# Tuning an antibody against the exodeoxyribonuclease 7 small subunit

A glutamate juts from among the nonpolar side chains of a helix in our target, the exodeoxyribonuclease 7 small subunit from Alphaproteobacteria. An antibody Fv is modelled over this site. Every structure and effect on binding here is a computational prediction, not a measurement.

Target: MNEQPVEQMDFETALAELETIVRTLEQGDEPLDRSIALYQRAETLKKHCETRLKSARERIEKITLDADGNPAGAEPFDAG

Starting Fv: VH: EVQLVQSGAEVKKPGSSVKVSCKASGGFFFLRTISWVRQAPGQGLEWMGAISPLYGIINYAQKFQGRVTITADESTSTAYMELSSLRSEDTAVYYCARRLPQSPSRNYWGQGTLVTVSS VL: NFMLTQPHSVSESPGKTVTISCTRSSGSIDSKSLQWYQQRPGSAPTTVIYEGNKRPSGVPDRFSGSIDSSSNSASLTISGLKTEDEADYYCQSYGSSYLYMIFGGGTKLTVL

H: and L: mark the antibody's heavy and light chains, each numbered sequentially; target residues have no prefix. Each step modifies the baseline, the best design so far.

## CDR-H2 at the edge of the site

Step 1 makes the substitution H:G56->E, where the glycine's backbone hydrogen-bonds to that of F77. Predicted binding improves, and this becomes the baseline. The pose shifts, and the glutamate trades the F77 bond for packing and a salt bridge with R57. Charge pairing probably explains the gain.

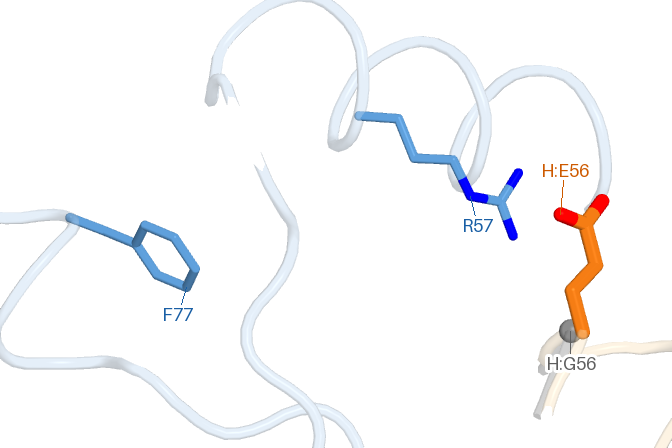
H:G56->E near R57 and F77, with the old residue gray, the new one orange and the target blue. Only one of the repeated predictions is pictured each time, with dashes for its possible hydrogen bonds; the description keeps to bonds found in a majority of the models.

Step 2 combines H:E56->Y, H:S103->Y, L:Y98->F and L:L99->T. H:E56 pairs with R57, H:S103 hydrogen-bonds to E19 and R23, and the light-chain residues make no lasting contact. With these applied, binding should weaken sharply. No reliable pose emerges; lost polar contacts are a plausible cause.

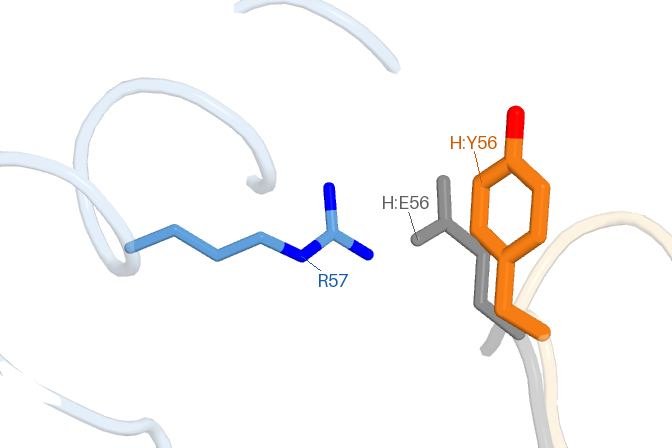
H:E56->Y beside R57, overlaid on the baseline pose.

## CDR-H1 and CDR-H3 along the E19 helix

Step 3 tries H:R32->L, H:P101->V and H:S103->Q. The arginine forms a salt bridge with E26, the proline rests against L15 and E19, and the serine bonds to E19 and R23. In sum, the prediction is roughly neutral, so the baseline stays.

In a shifted pose, H:V101 keeps L15 and gains a backbone hydrogen bond to E19. That may offset the losses: H:L32 leaves E26, H:Q103 only grazes its partners, and H:Q102 leaves A16.

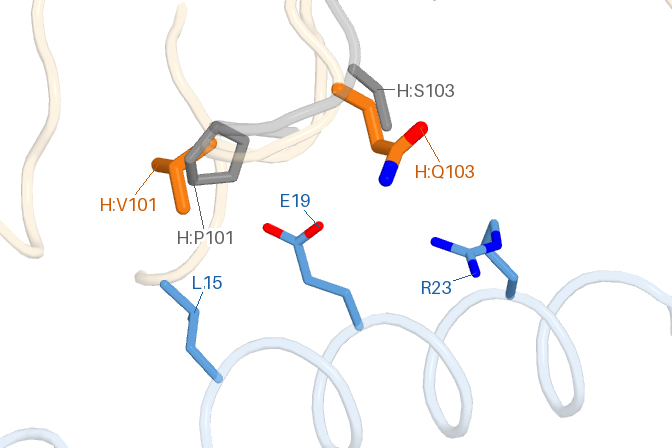
H:P101->V and H:S103->Q with L15, E19 and R23.

Step 4 makes H:L31->Y, H:P101->V, H:R106->K and L:S97->R. The leucine sits against L18 and the proline against L15 and E19, while the others lack stable contacts. The computed binding call is a large loss. The pose is uncertain, but since the valine is tolerated in step 3, suspicion falls on tyrosine crowding L18.

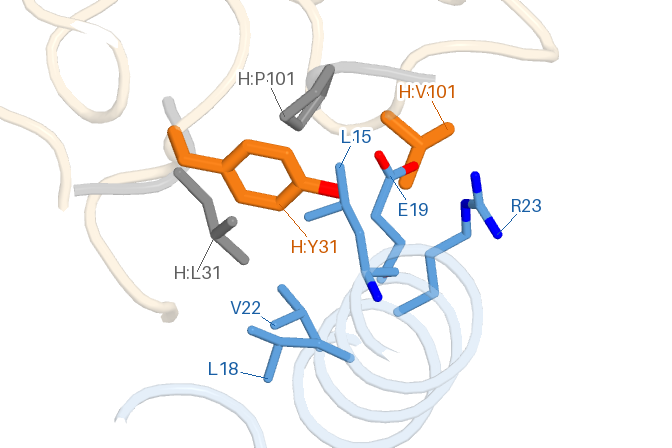
H:L31->Y and H:P101->V near L15, L18 and E19, overlaid on the baseline pose.

Step 5 combines H:F30->E, H:L31->Y, H:I57->S and H:Q102->Y. H:F30 touches L18 and K46, H:L31 touches L18, and H:I57 brushes L65. H:Q102 covers L15, A16 and E19, with a backbone bond to E19. The predicted outcome is a strongly destabilized complex. No dependable pose shows why, though H:Y31 recurs and both CDR-H1 substitutions could disturb packing at L18.

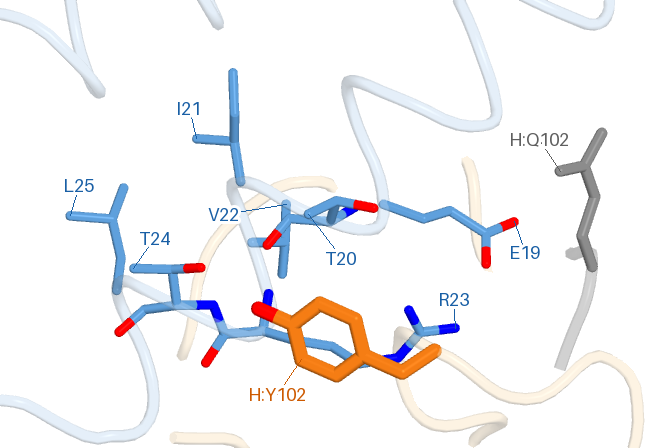
H:Q102->Y near E19, V22 and R23, overlaid on the baseline pose.

Step 6 introduces H:F30->P, H:R32->T and L:S96->G. The phenylalanine lies against L18 and K46, the arginine pairs with E26, and the serine has no regular target partner. Swapped into the baseline, these are predicted to impair binding severely. The pose is unresolved; proline may distort CDR-H1.

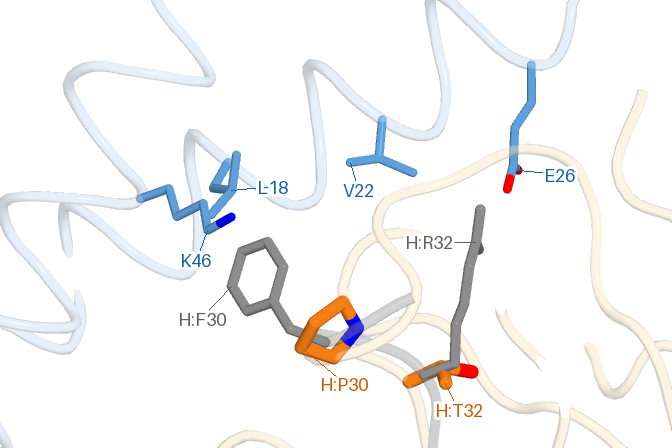
H:F30->P and H:R32->T near L18, E26 and K46, overlaid on the baseline pose.

## CDR-H2 against L53 and R57

Step 7 makes H:L54->M alone, replacing a leucine nestled against L15 and L53. Modelled binding is impaired. The methionine cannot be placed reliably, but as both residues are nonpolar, leucine's branched shape seems to matter.

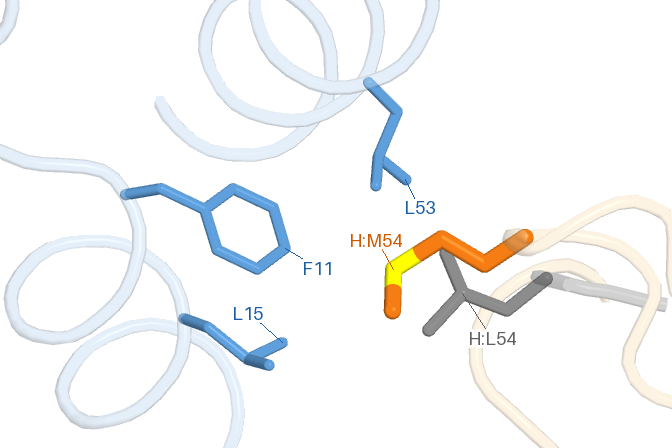
H:L54->M with F11, L15 and L53.

Step 8 applies H:E56->G, H:S103->D and L:D30->G. The heavy-chain glutamate engages R57, the serine E19 and R23, and the light-chain aspartate nothing consistently. Contact with the target is expected to weaken greatly. No trustworthy pose results. The reversion removes the salt bridge, and H:D103 may also repel E19.

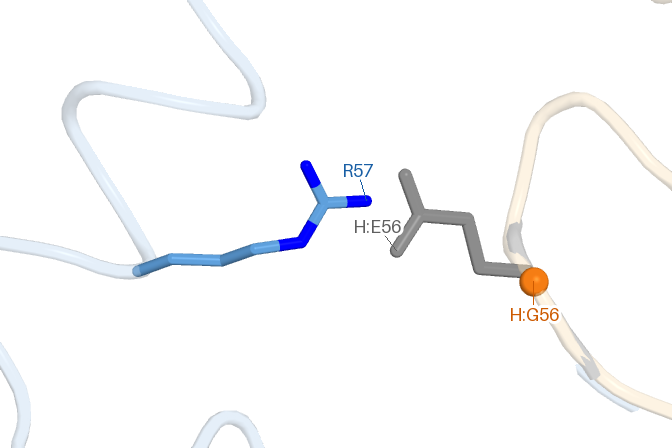
H:E56->G beside R57, overlaid on the baseline pose.

Step 9 tests H:E56->V alone, replacing R57's charged partner with a small branched residue. The prediction amounts to a major setback. The pose is undetermined, but valine's inability to pair with arginine is a likely cause.

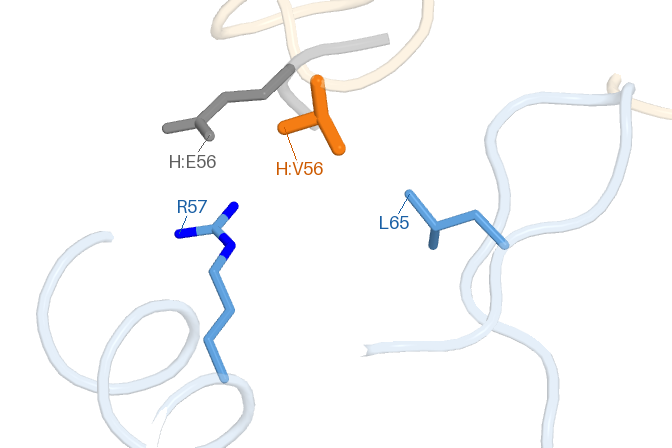
H:E56->V near R57 and L65, overlaid on the baseline pose.

Step 10, H:E56->W, offers R57 a large aromatic ring in place of the same glutamate. The computed call is a heavy loss, again without a credible pose. Tryptophan can stack with arginine, but here that apparently cannot replace a negative charge. The baseline is still the step 1 design.

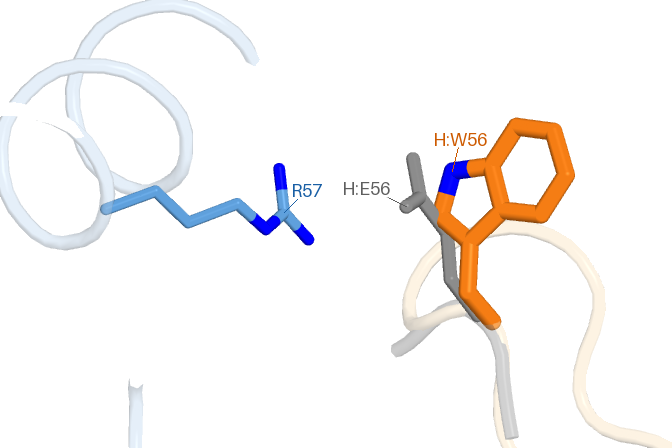
H:E56->W beside R57, overlaid on the baseline pose.

## CDR-H3 over L15, E19 and R23

Step 11 combines H:Q102->L, L:K32->S and L:Y98->S. Only the glutamine has persistent contacts, lying on L15, A16 and E19 with a backbone bond to E19. The predicted outcome is a more stable complex, and all three substitutions join the baseline.

Leucine retains those contacts, while the pose shifts and H:P101 leaves E19. A nonpolar side chain may suit L15 and A16 better, although the light-chain substitutions could contribute.

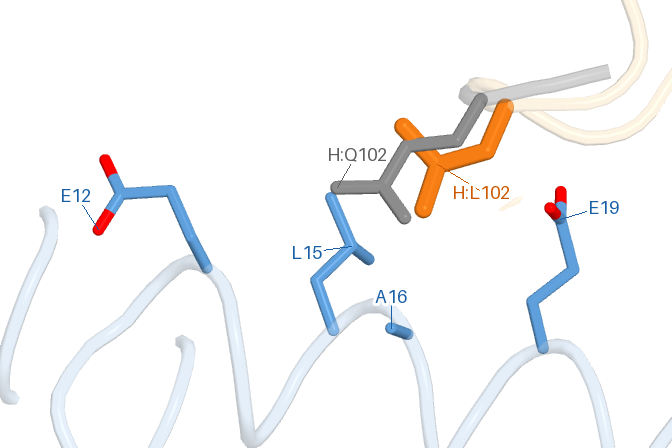
H:Q102->L with L15, A16 and E19.

Step 12 makes H:R32->S, H:P101->Q and H:S103->I. The arginine pairs with E26, the proline touches L15, and the serine bonds to E19 and R23. Placed in the baseline, these greatly reduce predicted binding.

The antibody moves: H:Q101 bonds to R23, H:I103 meets D68, and contacts form elsewhere with E19, R57 and L65. However, H:F28 leaves L25, and E26 loses H:V2 and its salt bridges to H:R32 and H:R98. These losses probably outweigh the gains.

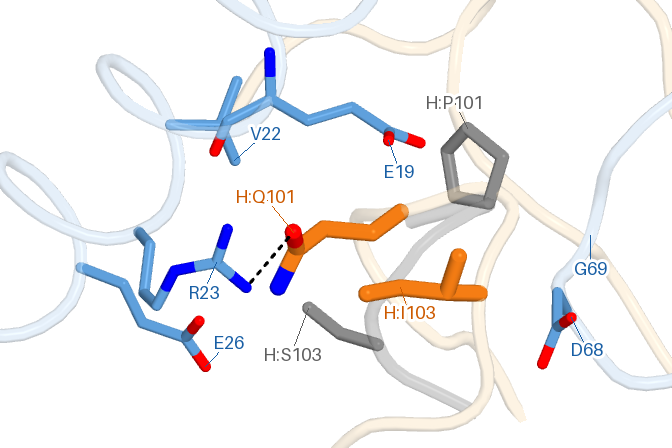
H:S103->I and H:P101->Q near E19, R23 and D68, with the baseline overlaid on the new pose.

Step 13 tries H:L100->V, H:S103->R and H:R106->G. The leucine lies on E19 and V22, the serine bonds to E19 and R23, and H:R106 sits near the similarly charged R23. Predicted binding is badly impaired. With no clear pose, we can only infer that valine may fall short of V22, or that H:R103 repels R23.

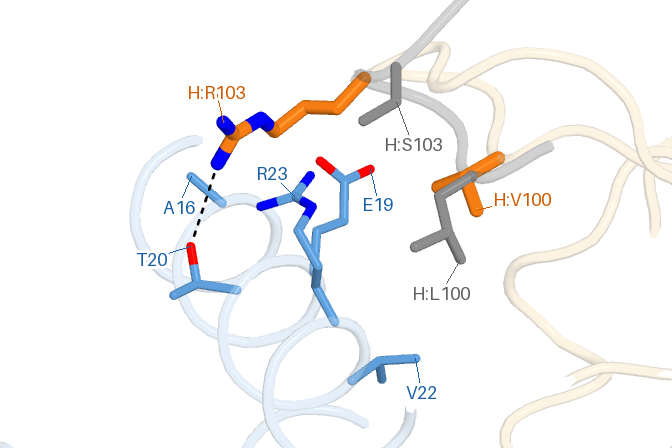
H:S103->R and H:L100->V with E19, V22 and R23.

## CDR-H1 and its neighboring loops

Step 14 combines H:F30->V, H:L31->I, H:R32->F and H:P101->V. The old residues touch, respectively, L18 and K46; L18; E26; and L15. With these applied, modelled binding should strengthen, and all four carry forward.

H:V30 keeps K46, H:I31 keeps L18, and H:V101 keeps L15 while adding a backbone bond to E19. H:F32 has no stable partner. The unchanged H:F28 leaves L25 and gains L18, E43 and K46, perhaps because the smaller H:V30 makes room. No single substitution can claim the credit.

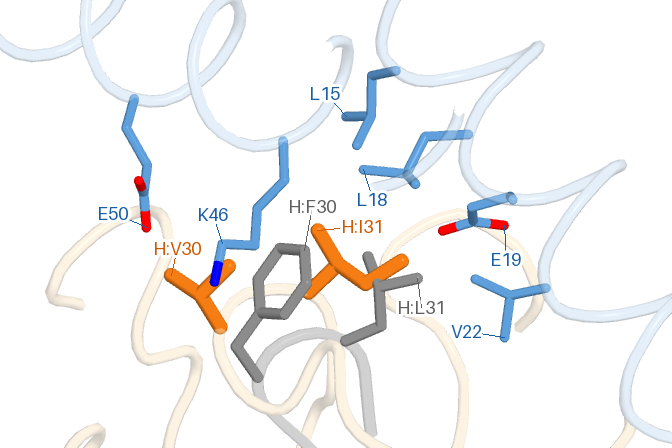
H:L31->I and H:F30->V near L18, E19 and K46.

Step 15 introduces H:T33->V, H:I57->L and L:S33->P. The isoleucine skims F77, and the others have no sustained contact. The prediction comes out as an improvement, making this the baseline. Contacts at these positions stay the same and do not explain the gain, although H:E1 acquires a backbone-to-backbone hydrogen bond with E26.

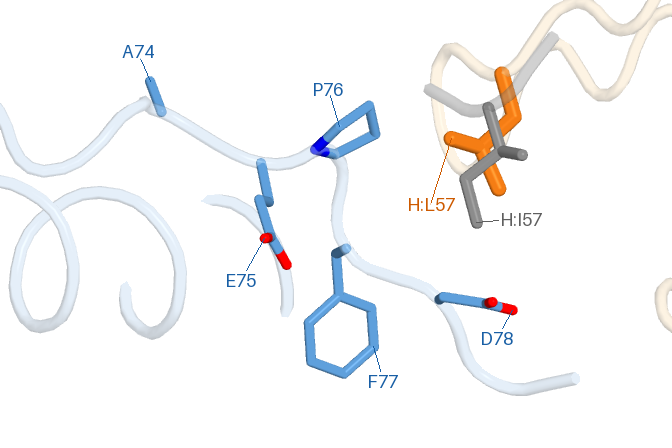
H:I57->L near P76, F77 and D78.

Step 16 makes H:V30->A, H:Y55->R and H:L100->W. The valine touches K46, the tyrosine F11 and L53, and the leucine E19 and V22. The computed binding call is a large loss, so the baseline stands. The pose is unreliable, but arginine probably suits the nonpolar patch poorly, and tryptophan may be too bulky.

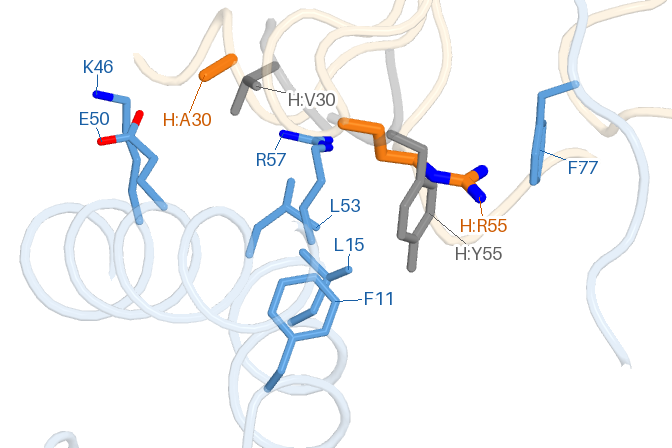
H:Y55->R and H:V30->A near F11, K46 and L53.

## The whole interface

The best design carries steps 1, 11, 14 and 15. Its interface is modelled with confidence, and it is predicted to bind far better than the start.

Final Fv: VH: EVQLVQSGAEVKKPGSSVKVSCKASGGFFVIFVISWVRQAPGQGLEWMGAISPLYELINYAQKFQGRVTITADESTSTAYMELSSLRSEDTAVYYCARRLVLSPSRNYWGQGTLVTVSS VL: NFMLTQPHSVSESPGKTVTISCTRSSGSIDSSPLQWYQQRPGSAPTTVIYEGNKRPSGVPDRFSGSIDSSSNSASLTISGLKTEDEADYYCQSYGSSSLYMIFGGGTKLTVL

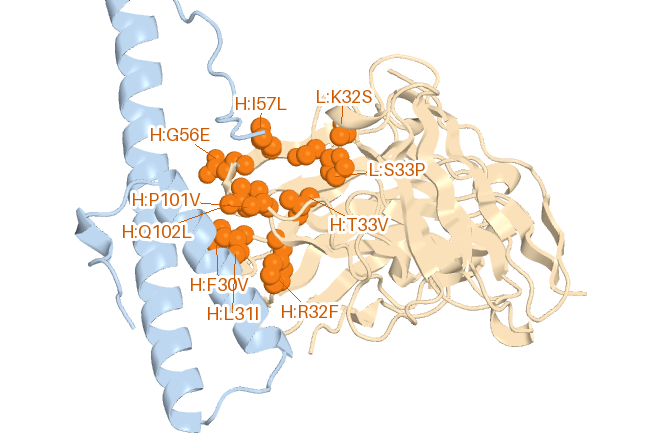
The final complex, with the target pale blue, the antibody pale orange and substituted side chains as orange spheres.

The predictions favor a heavy-chain interface with a nonpolar center: aromatic H:F28 among L18, V22 and Y39, aromatic H:Y55 on F11 and L53, and branched aliphatic residues at H:V30, H:I31, H:L54, H:L100, H:V101 and H:L102. Polar contacts surround it. H:E56 pairs with R57, H:R98 pairs with E26, the CDR-H3 backbone bonds to E19, and H:S103 bonds to E19 and R23. The H:R32 salt bridge appears dispensable.

Single substitutions give the firmest predictions: keep glutamate at H:56 and leucine at H:54. More tentatively, the combined steps argue against tyrosine at H:31, proline or glutamate at H:30, arginine at H:55, resizing H:L100, and charged or bulky hydrophobic side chains at H:103.